A binder for the OTU domain of the Drosophila melanogaster ubiquitin thioesterase Otu1 faces a mixed chemical problem. The site combines hydrophobic side chains, exposed backbone and charges of both signs, so covering its greasy patches risks cutting polar groups off from water.

The target sequence: LLKKVVPADNSCLFTSIRFVLNGKVDNEGSEMMRHIIAQEVAADPQSYNDAVLGKSNAEYCAWIQKADSWGGAIEVSILSNYYGIEIDVVDIQNAIINRFGEDKNFGLRVFLLFDGIHYDPLYME

The starting minibinder, 66 residues forming two helices joined by a long loop: NAERARLLRLLREAQESLLGLFPVRDDPEDGGPSAFRFTKRKSDEAFREIQRKIDRIRELRRRLAQ

Predicted structure:
């Protein structure tokens, strides 16, 4: 596997996921992904409650749509289900592969590298 | 405290070995998502190699925690 370095900014998770979905940089994708996440969170307040989110459902939806918010595991999980792919995050800091969507038997998987702060997509060849 | 210094060096080396699995290159060709999306079969050897490196890091961390 090879690492594609993406800009180290607040949207690096979403940029990395756009790379693994499209195979290239997508200038428009991070805002769209933030909206998708907010829609999915708002639609399921039973699953996305204060205990899970650390804030109210409505506050979380507003927060994730701000350009300076950082995406994490909740966002990876939602996007895995939304796009129908397994996302395997190689977490160097915690020394684990976090597999999102593994139980759904999606036919394809993607890999992200996480160093505790930054996400980059991985590819072959 | 020499043993702890040795374990920290080994841990740093193990972490570098994990990162060495993911060299940076200039260009995936702009060829679409097939370069980034894999069947489990296609990526299985890479997954196992990553897991082996992770397991070594976890073992070294356990020793350091004693």
């Amino acid at each position: 596997l090879l690492k594609k370095v993406v800009p180290a900014d607040n949207s690096c998770l979403f940029t990395s996921i756009r790379f693994v979905l499209n195979g290239k940089v997508d200038n428009e994708g991070s805002e769209m992904m933030r909206h998708i996440i907010a829609q999915e969170v708002a639609a399921d307040p039973q699953s996305y409650n204060d205990a899970v989110l650390g804030k109210s459902n409505a506050e979380y939806c507003a927060w994730i749509q701000k350009a300076d918010s950082w995406g994490g595991a909740i966002e990876v999980s939602i996007l895995s289900n939304y796009y129908g792919i397994e996302i395997d995050v190689v977490d160097i800091q915690n020394a684990i592969i976090n597999r999102f969507g593994e139980d759904k038997n999606f036919g394809l998987r993607v890999f992200l590298l996480f160093d505790g702060i930054h996400y980059d997509p991985l590819y072959m060849e | 405290n020499a043993e702890r210094a040795r374990l920290l060096r080994l841990l740093r080396e193990a972490q570098e070995s994990l990162l060495g699995l993911f060299p940076v290159r200039d260009d995936p060709e702009d060829g679409g998502p097939s370069a980034f999306r894999f069947t489990k079969r296609k990526s299985d050897e890479a997954f196992r190699e990553i897991q082996r490196k992770i397991d070594r890091i976890r073992e070294l961390r356990r020793r350091l925690a004693q």

All structures here were modelled, and every effect on binding came from a calculation on the interface rather than an experiment.

## Design 1: A hydroxyl on helix 2

F47Y left predicted affinity about level, and the start remained the running best. Both rings lay against the target's I97, R99, R109 and F111, and the added hydroxyl found no hydrogen-bond partner there.

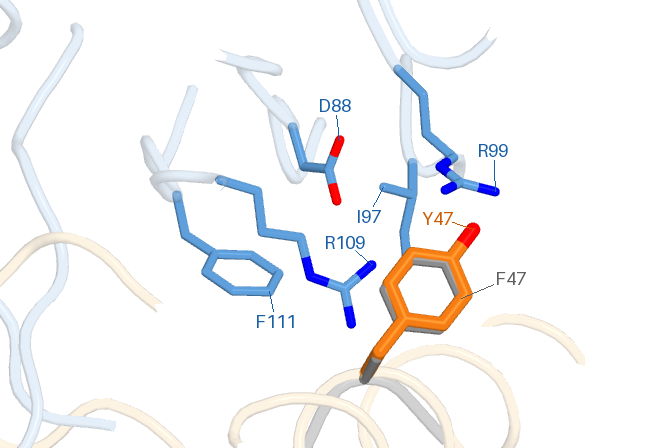
F47Y beside target I97, R99, R109 and F111, with the old side chain gray, the new one orange and target residues blue. Each close-up shows one of several predicted models, with close polar atoms joined by dashes; the discussion ignores those that don't recur across predictions.

## Design 2: Three aromatic substitutions

F36Y/F47Y/I57F came out slightly ahead in the prediction and became the running best. Loop residue 36 still covered the target's F19, V20, G23 and P121 to Y123. On helix 2, residue 47 kept its neighbors and residue 57 still met target A95. These unchanged contacts did not explain the gain.

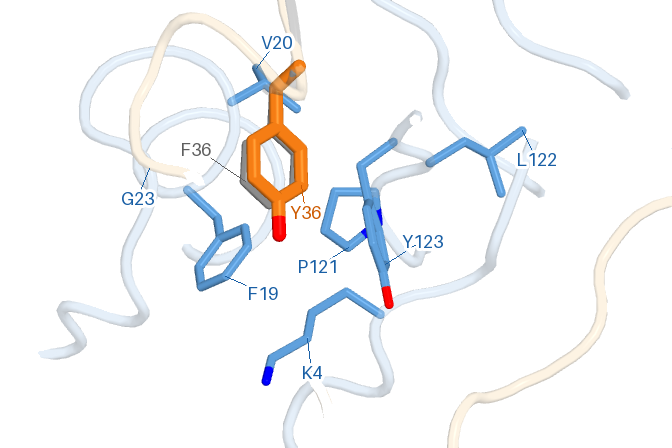
F36Y among target F19, V20, L122 and Y123.

## Design 3: Positions 35 and 47

With A35L/Y47F, predicted affinity was lower. In the loop, L35 kept the backbone hydrogen bond to target M124 and added contact with Y123, while F47 kept the tyrosine's partners. Elsewhere, binder L18 left target I92. Neither substitution could be blamed alone.

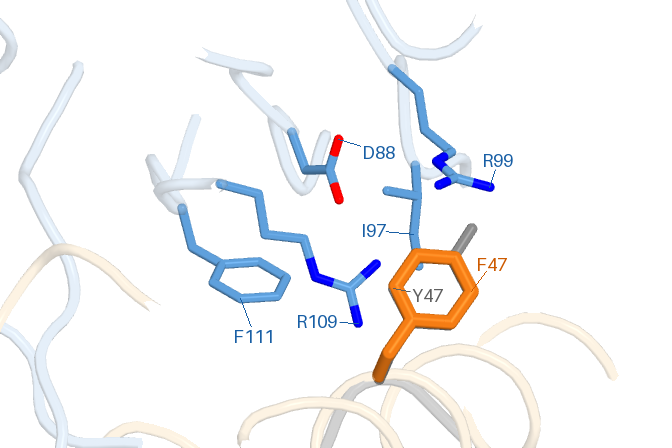
Y47F beside target I97, R99, R109 and F111.

## Design 4: Moving a phenylalanine

R37F/F57V made little difference to the prediction and was not kept. Loop residue 37 stayed on target V110 and exchanged I85 for L21 and L108, but binder A35 lost its backbone bond to target M124. Valine at 57 still reached target A95, suggesting that this contact needed no ring.

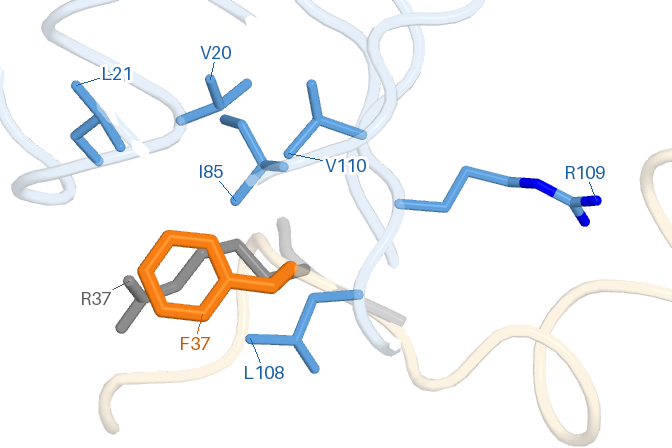
R37F near target L21, I85, L108 and V110.

## Design 5: The loop and the start of helix 2

D30E/Y36V/K40L fell far behind in the prediction. V36 touched only target L21 in place of the tyrosine's broad patch. L40 gave up lysine's salt bridge to target E86, and neither it nor E30 held a steady contact. Lost coverage at 36 was one plausible cause.

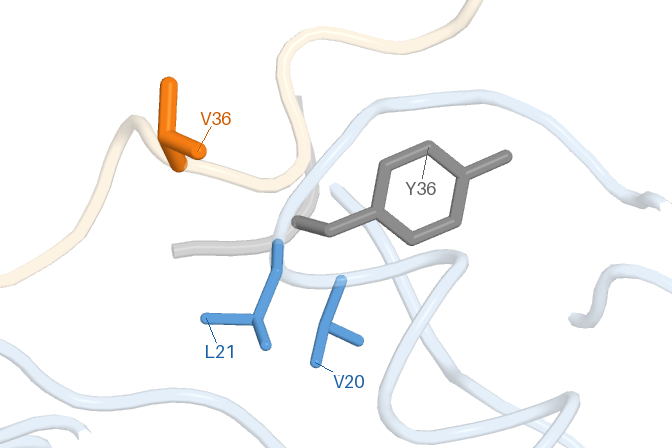
Y36V near target V20 and L21, with the old binder laid onto the new pose.

## Design 6: Three loop positions

Predicted affinity dropped with G32P/A35S/R37I. P32 made no lasting contact, S35 preserved the backbone bond to target M124, and I37 traded target I85 for V20 and L108. Binder Y36 and F38 both lost contacts, perhaps because replacing flexible glycine with proline constrained the loop.

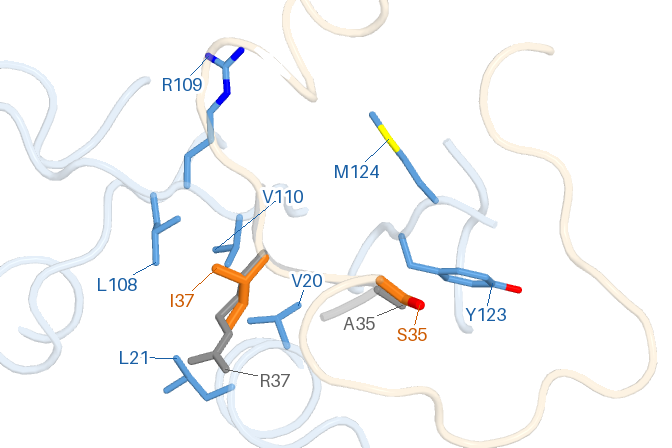
R37I and A35S near target V20, L108, V110 and M124.

## Design 7: Valine at 36

Y36V alone gave much lower predicted affinity. Valine reached target F19, V20 and Y123 but lost G23, P121 and L122, and the neighboring binder A35 lost its bond to target M124. In this version of the loop, the ring apparently both covered the patch and steadied the backbone.

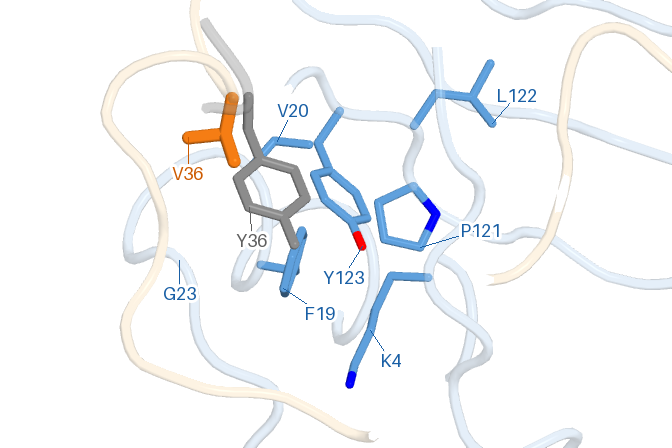
Y36V among target F19, V20, P121 and Y123.

## Design 8: Changing polarity

F22Q/K40D/S43L finished far behind in the prediction. Previously, the loop's F22 had nestled among target L1, V90, L113 and L122, K40 had paired with target E86, and S43 had hydrogen-bonded to target R109. The new binder could not be placed reliably. A polar group in a greasy patch, an acid near an acid and a missing hydroxyl were all possible causes.

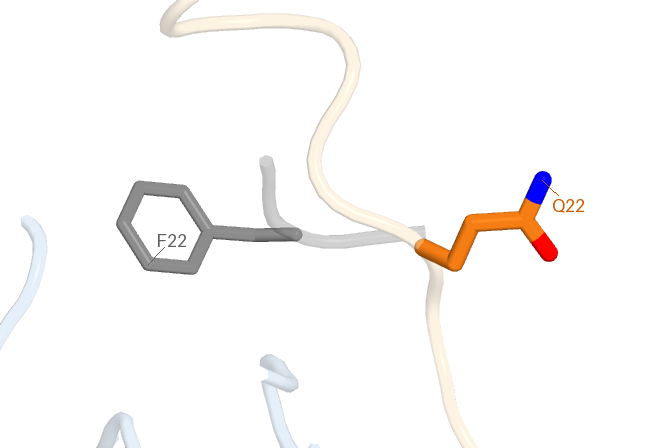
F22Q with the old binder laid onto the new pose and no target residue close enough to draw.

## Design 9: Bulky rings

V24W/K40W/R58Y also lowered predicted affinity sharply. It replaced a compact loop contact with target K3 and V5, the salt bridge to E86, and a helix 2 arginine bonded to the backbone of target A95. The rings may have been too bulky, but the pose was too uncertain to tell.

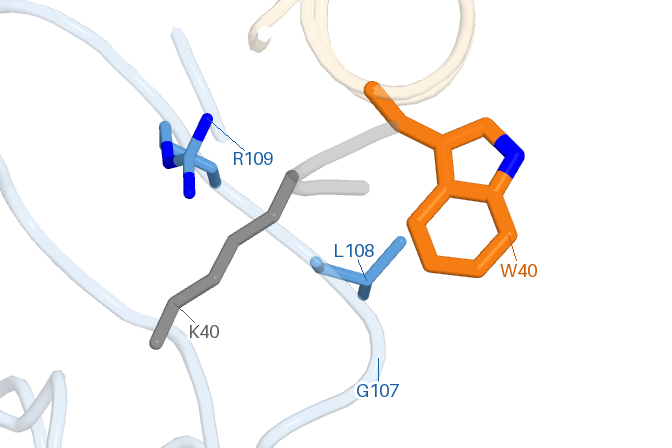
K40W near target G107, L108 and R109, with the old binder laid onto the new pose.

## Design 10: A tryptophan on each helix

The prediction put Q15W/T39D/Y47W far behind. On helix 1, W15 leaned on target I92, which glutamine had only grazed, while loop residue 39 stayed peripheral. W47 gained a hydrogen bond to target D88 but left R109. Aromatic rings can pack favorably against arginine, so that loss may have mattered, though it hardly explained so large a drop.

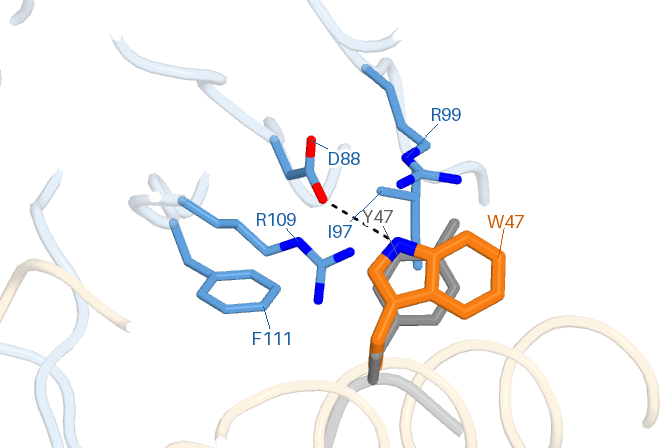
Y47W beside target D88, I97, R109 and F111.

## Design 11: Small and branched side chains

G31A/I54A/F57I edged ahead in the prediction and became the running best. Where glycine had made no stable contact, A31 formed a backbone hydrogen bond with target G23, possibly because alanine limited the loop's freedom. On helix 2, A54 lost target I96 and I97, while both it and the restored I57 touched A95. Binder D27 also gained a salt bridge to target K4.

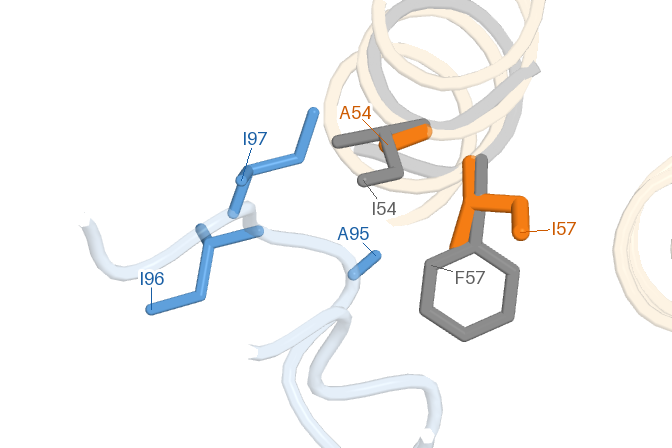
I54A and F57I beside target A95, I96 and I97.

## Design 12: Positions 33, 36 and 50

P33T/Y36F/I50A had lower predicted affinity. T33 stayed on target N22, and F36 retained much of its patch. On helix 2, however, I50 had covered target V90 and I97, whereas alanine only brushed I97. That lost hydrophobic packing was a likely contributor.

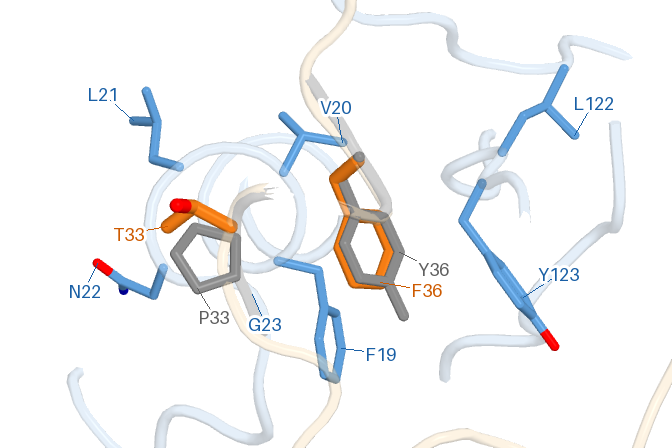
Y36F and P33T near target F19, V20, N22 and Y123.

## Design 13: Where helix 1 meets the loop

L21M/F22V came out behind in the prediction. Residue 21 only skimmed target L1 in either form. V22 kept target L113 and L122 but no longer reached L1 or V90, suggesting that valine was too small for this patch.

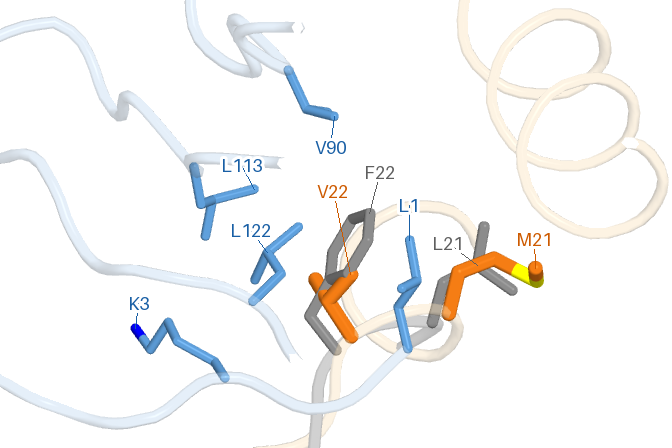
F22V and L21M near target L1, V90, L113 and L122.

## Design 14: A more hydrophobic loop

Predicted affinity hardly moved with P23I/R25V/R37F, and the running best stood. I23 added a backbone bond to target L1, and V25 bonded to the backbone of target K3 and V5 while losing arginine's salt bridge to E125. F37 shifted from target I85, L108 and V110 to F19, V20 and Y123. Gains and losses may have cancelled.

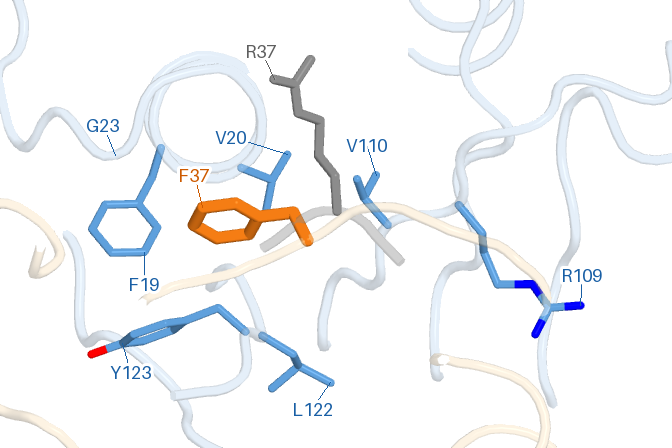
R37F near target F19, V20, V110 and Y123.

## Design 15: Two charged positions

D30E/K40L raised predicted affinity slightly and was carried forward. E30 had no steady contact, and aspartate had made only glancing ones. L40 stayed against target R109, shedding both lysine's salt bridge to E86 and its closeness to positively charged R99. Repulsion may have offset that salt bridge's value.

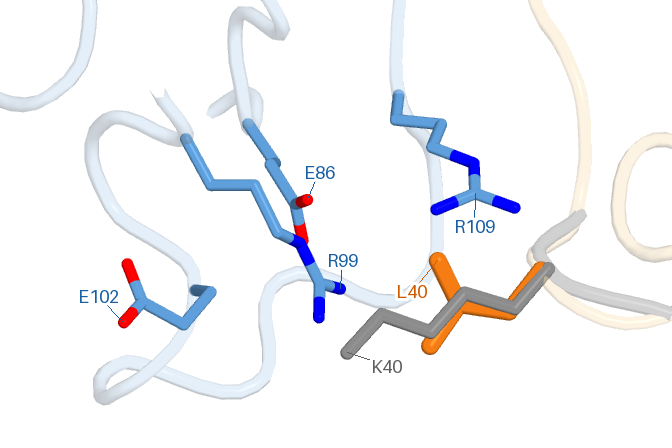
K40L beside target E86, R99 and R109.

## Design 16: Positions 33, 47 and 54

P33T/Y47F/A54V trailed the running best in the prediction. T33 lost proline's contacts with target N22 and G23, and F47 lost target F111, although V54 gained target I96. Since phenylalanine and tyrosine at 47 had tied in design 1, the loss of the loop's rigid proline was a reasonable suspect.

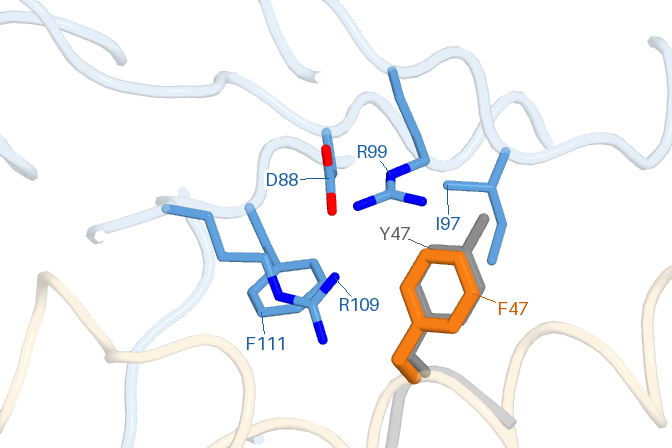
Y47F among target I97, R99, R109 and F111.

## Design 17: Larger side chains at 31 and 57

A31L/I57F roughly tied in the prediction and was not kept. L31 added target F19 to its contact with Y123, but binder Y36 lost F19, so coverage seemed merely to change hands. Residue 57 still touched only target A95.

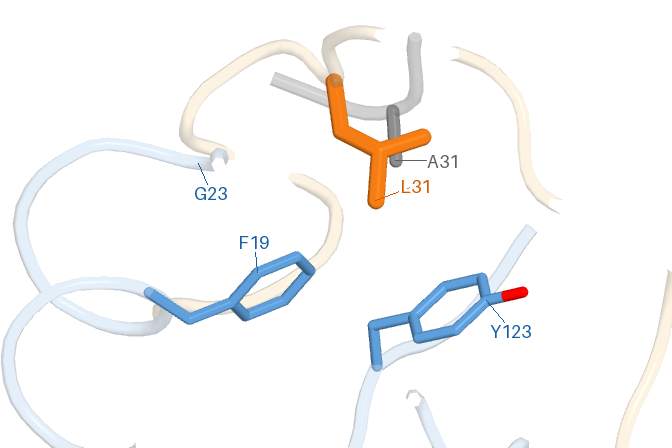
A31L near target F19, G23 and Y123.

## Design 18: Position 36 revisited

Y36V came out slightly ahead in the prediction and became the running best. Valine kept only target F19 and V20, yet binder A35 held its bond to target M124, and binder D27 gained a salt bridge to target K4 and hydrogen bonds to K4 and V5.

The same substitution had been very costly in design 7. Moreover, this sequence differed from design 5 only by G31A/I54A/F57I, so that group changed what the binder tolerated. Perhaps A31, bonded to target G23, supported the loop as the ring once had.

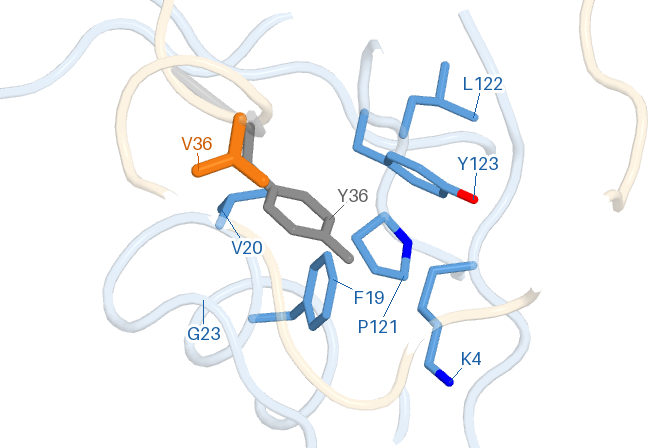
Y36V near target K4, F19, V20 and Y123.

## What the predictions favored

Design 18 was the best overall, carrying D30E/G31A/F36V/K40L/F47Y/I54A relative to the start. Its small steps added up to much higher predicted affinity, with a confidently modelled interface.

Its sequence: NAERARLLRLLREAQESLLGLFPVRDDPEEAGPSAVRFTLRKSDEAYREIQRKADRIRELRRRLAQ

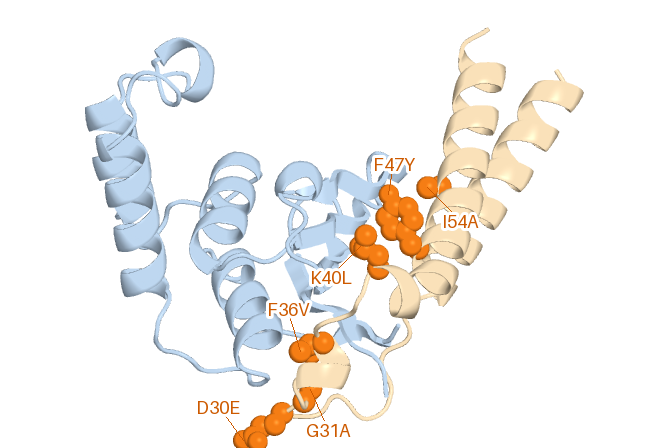
The final complex, with the target pale blue, the binder pale orange and side chains that differ from the start as orange spheres.

The predictions favored hydrophobic anchors spread across the site: an aromatic ring at binder position 22 against target L1, V90, L113 and L122, tyrosine or phenylalanine at 47 against target I97, R99 and R109, and a large aliphatic residue at 50 over target V90 and I97. Binder F38, never varied, covered target L1, F111 and M124. Leucine suited the mixed charges around position 40, while alanine sufficed at 54 and isoleucine at 57.

The favored loop held the target's backbone through binder positions 23, 31, 35 and 38, with S43 and R58 adding hydrogen bonds from helix 2. Position 36 did far better with a ring in the earlier setting, and accepted valine only after other substitutions.

The changes to avoid, judged from designs with several substitutions, were smaller side chains at 22 or 50, tryptophan at 24, 40 or 47, an acid at 40, and adding proline at 32 or removing it at 33.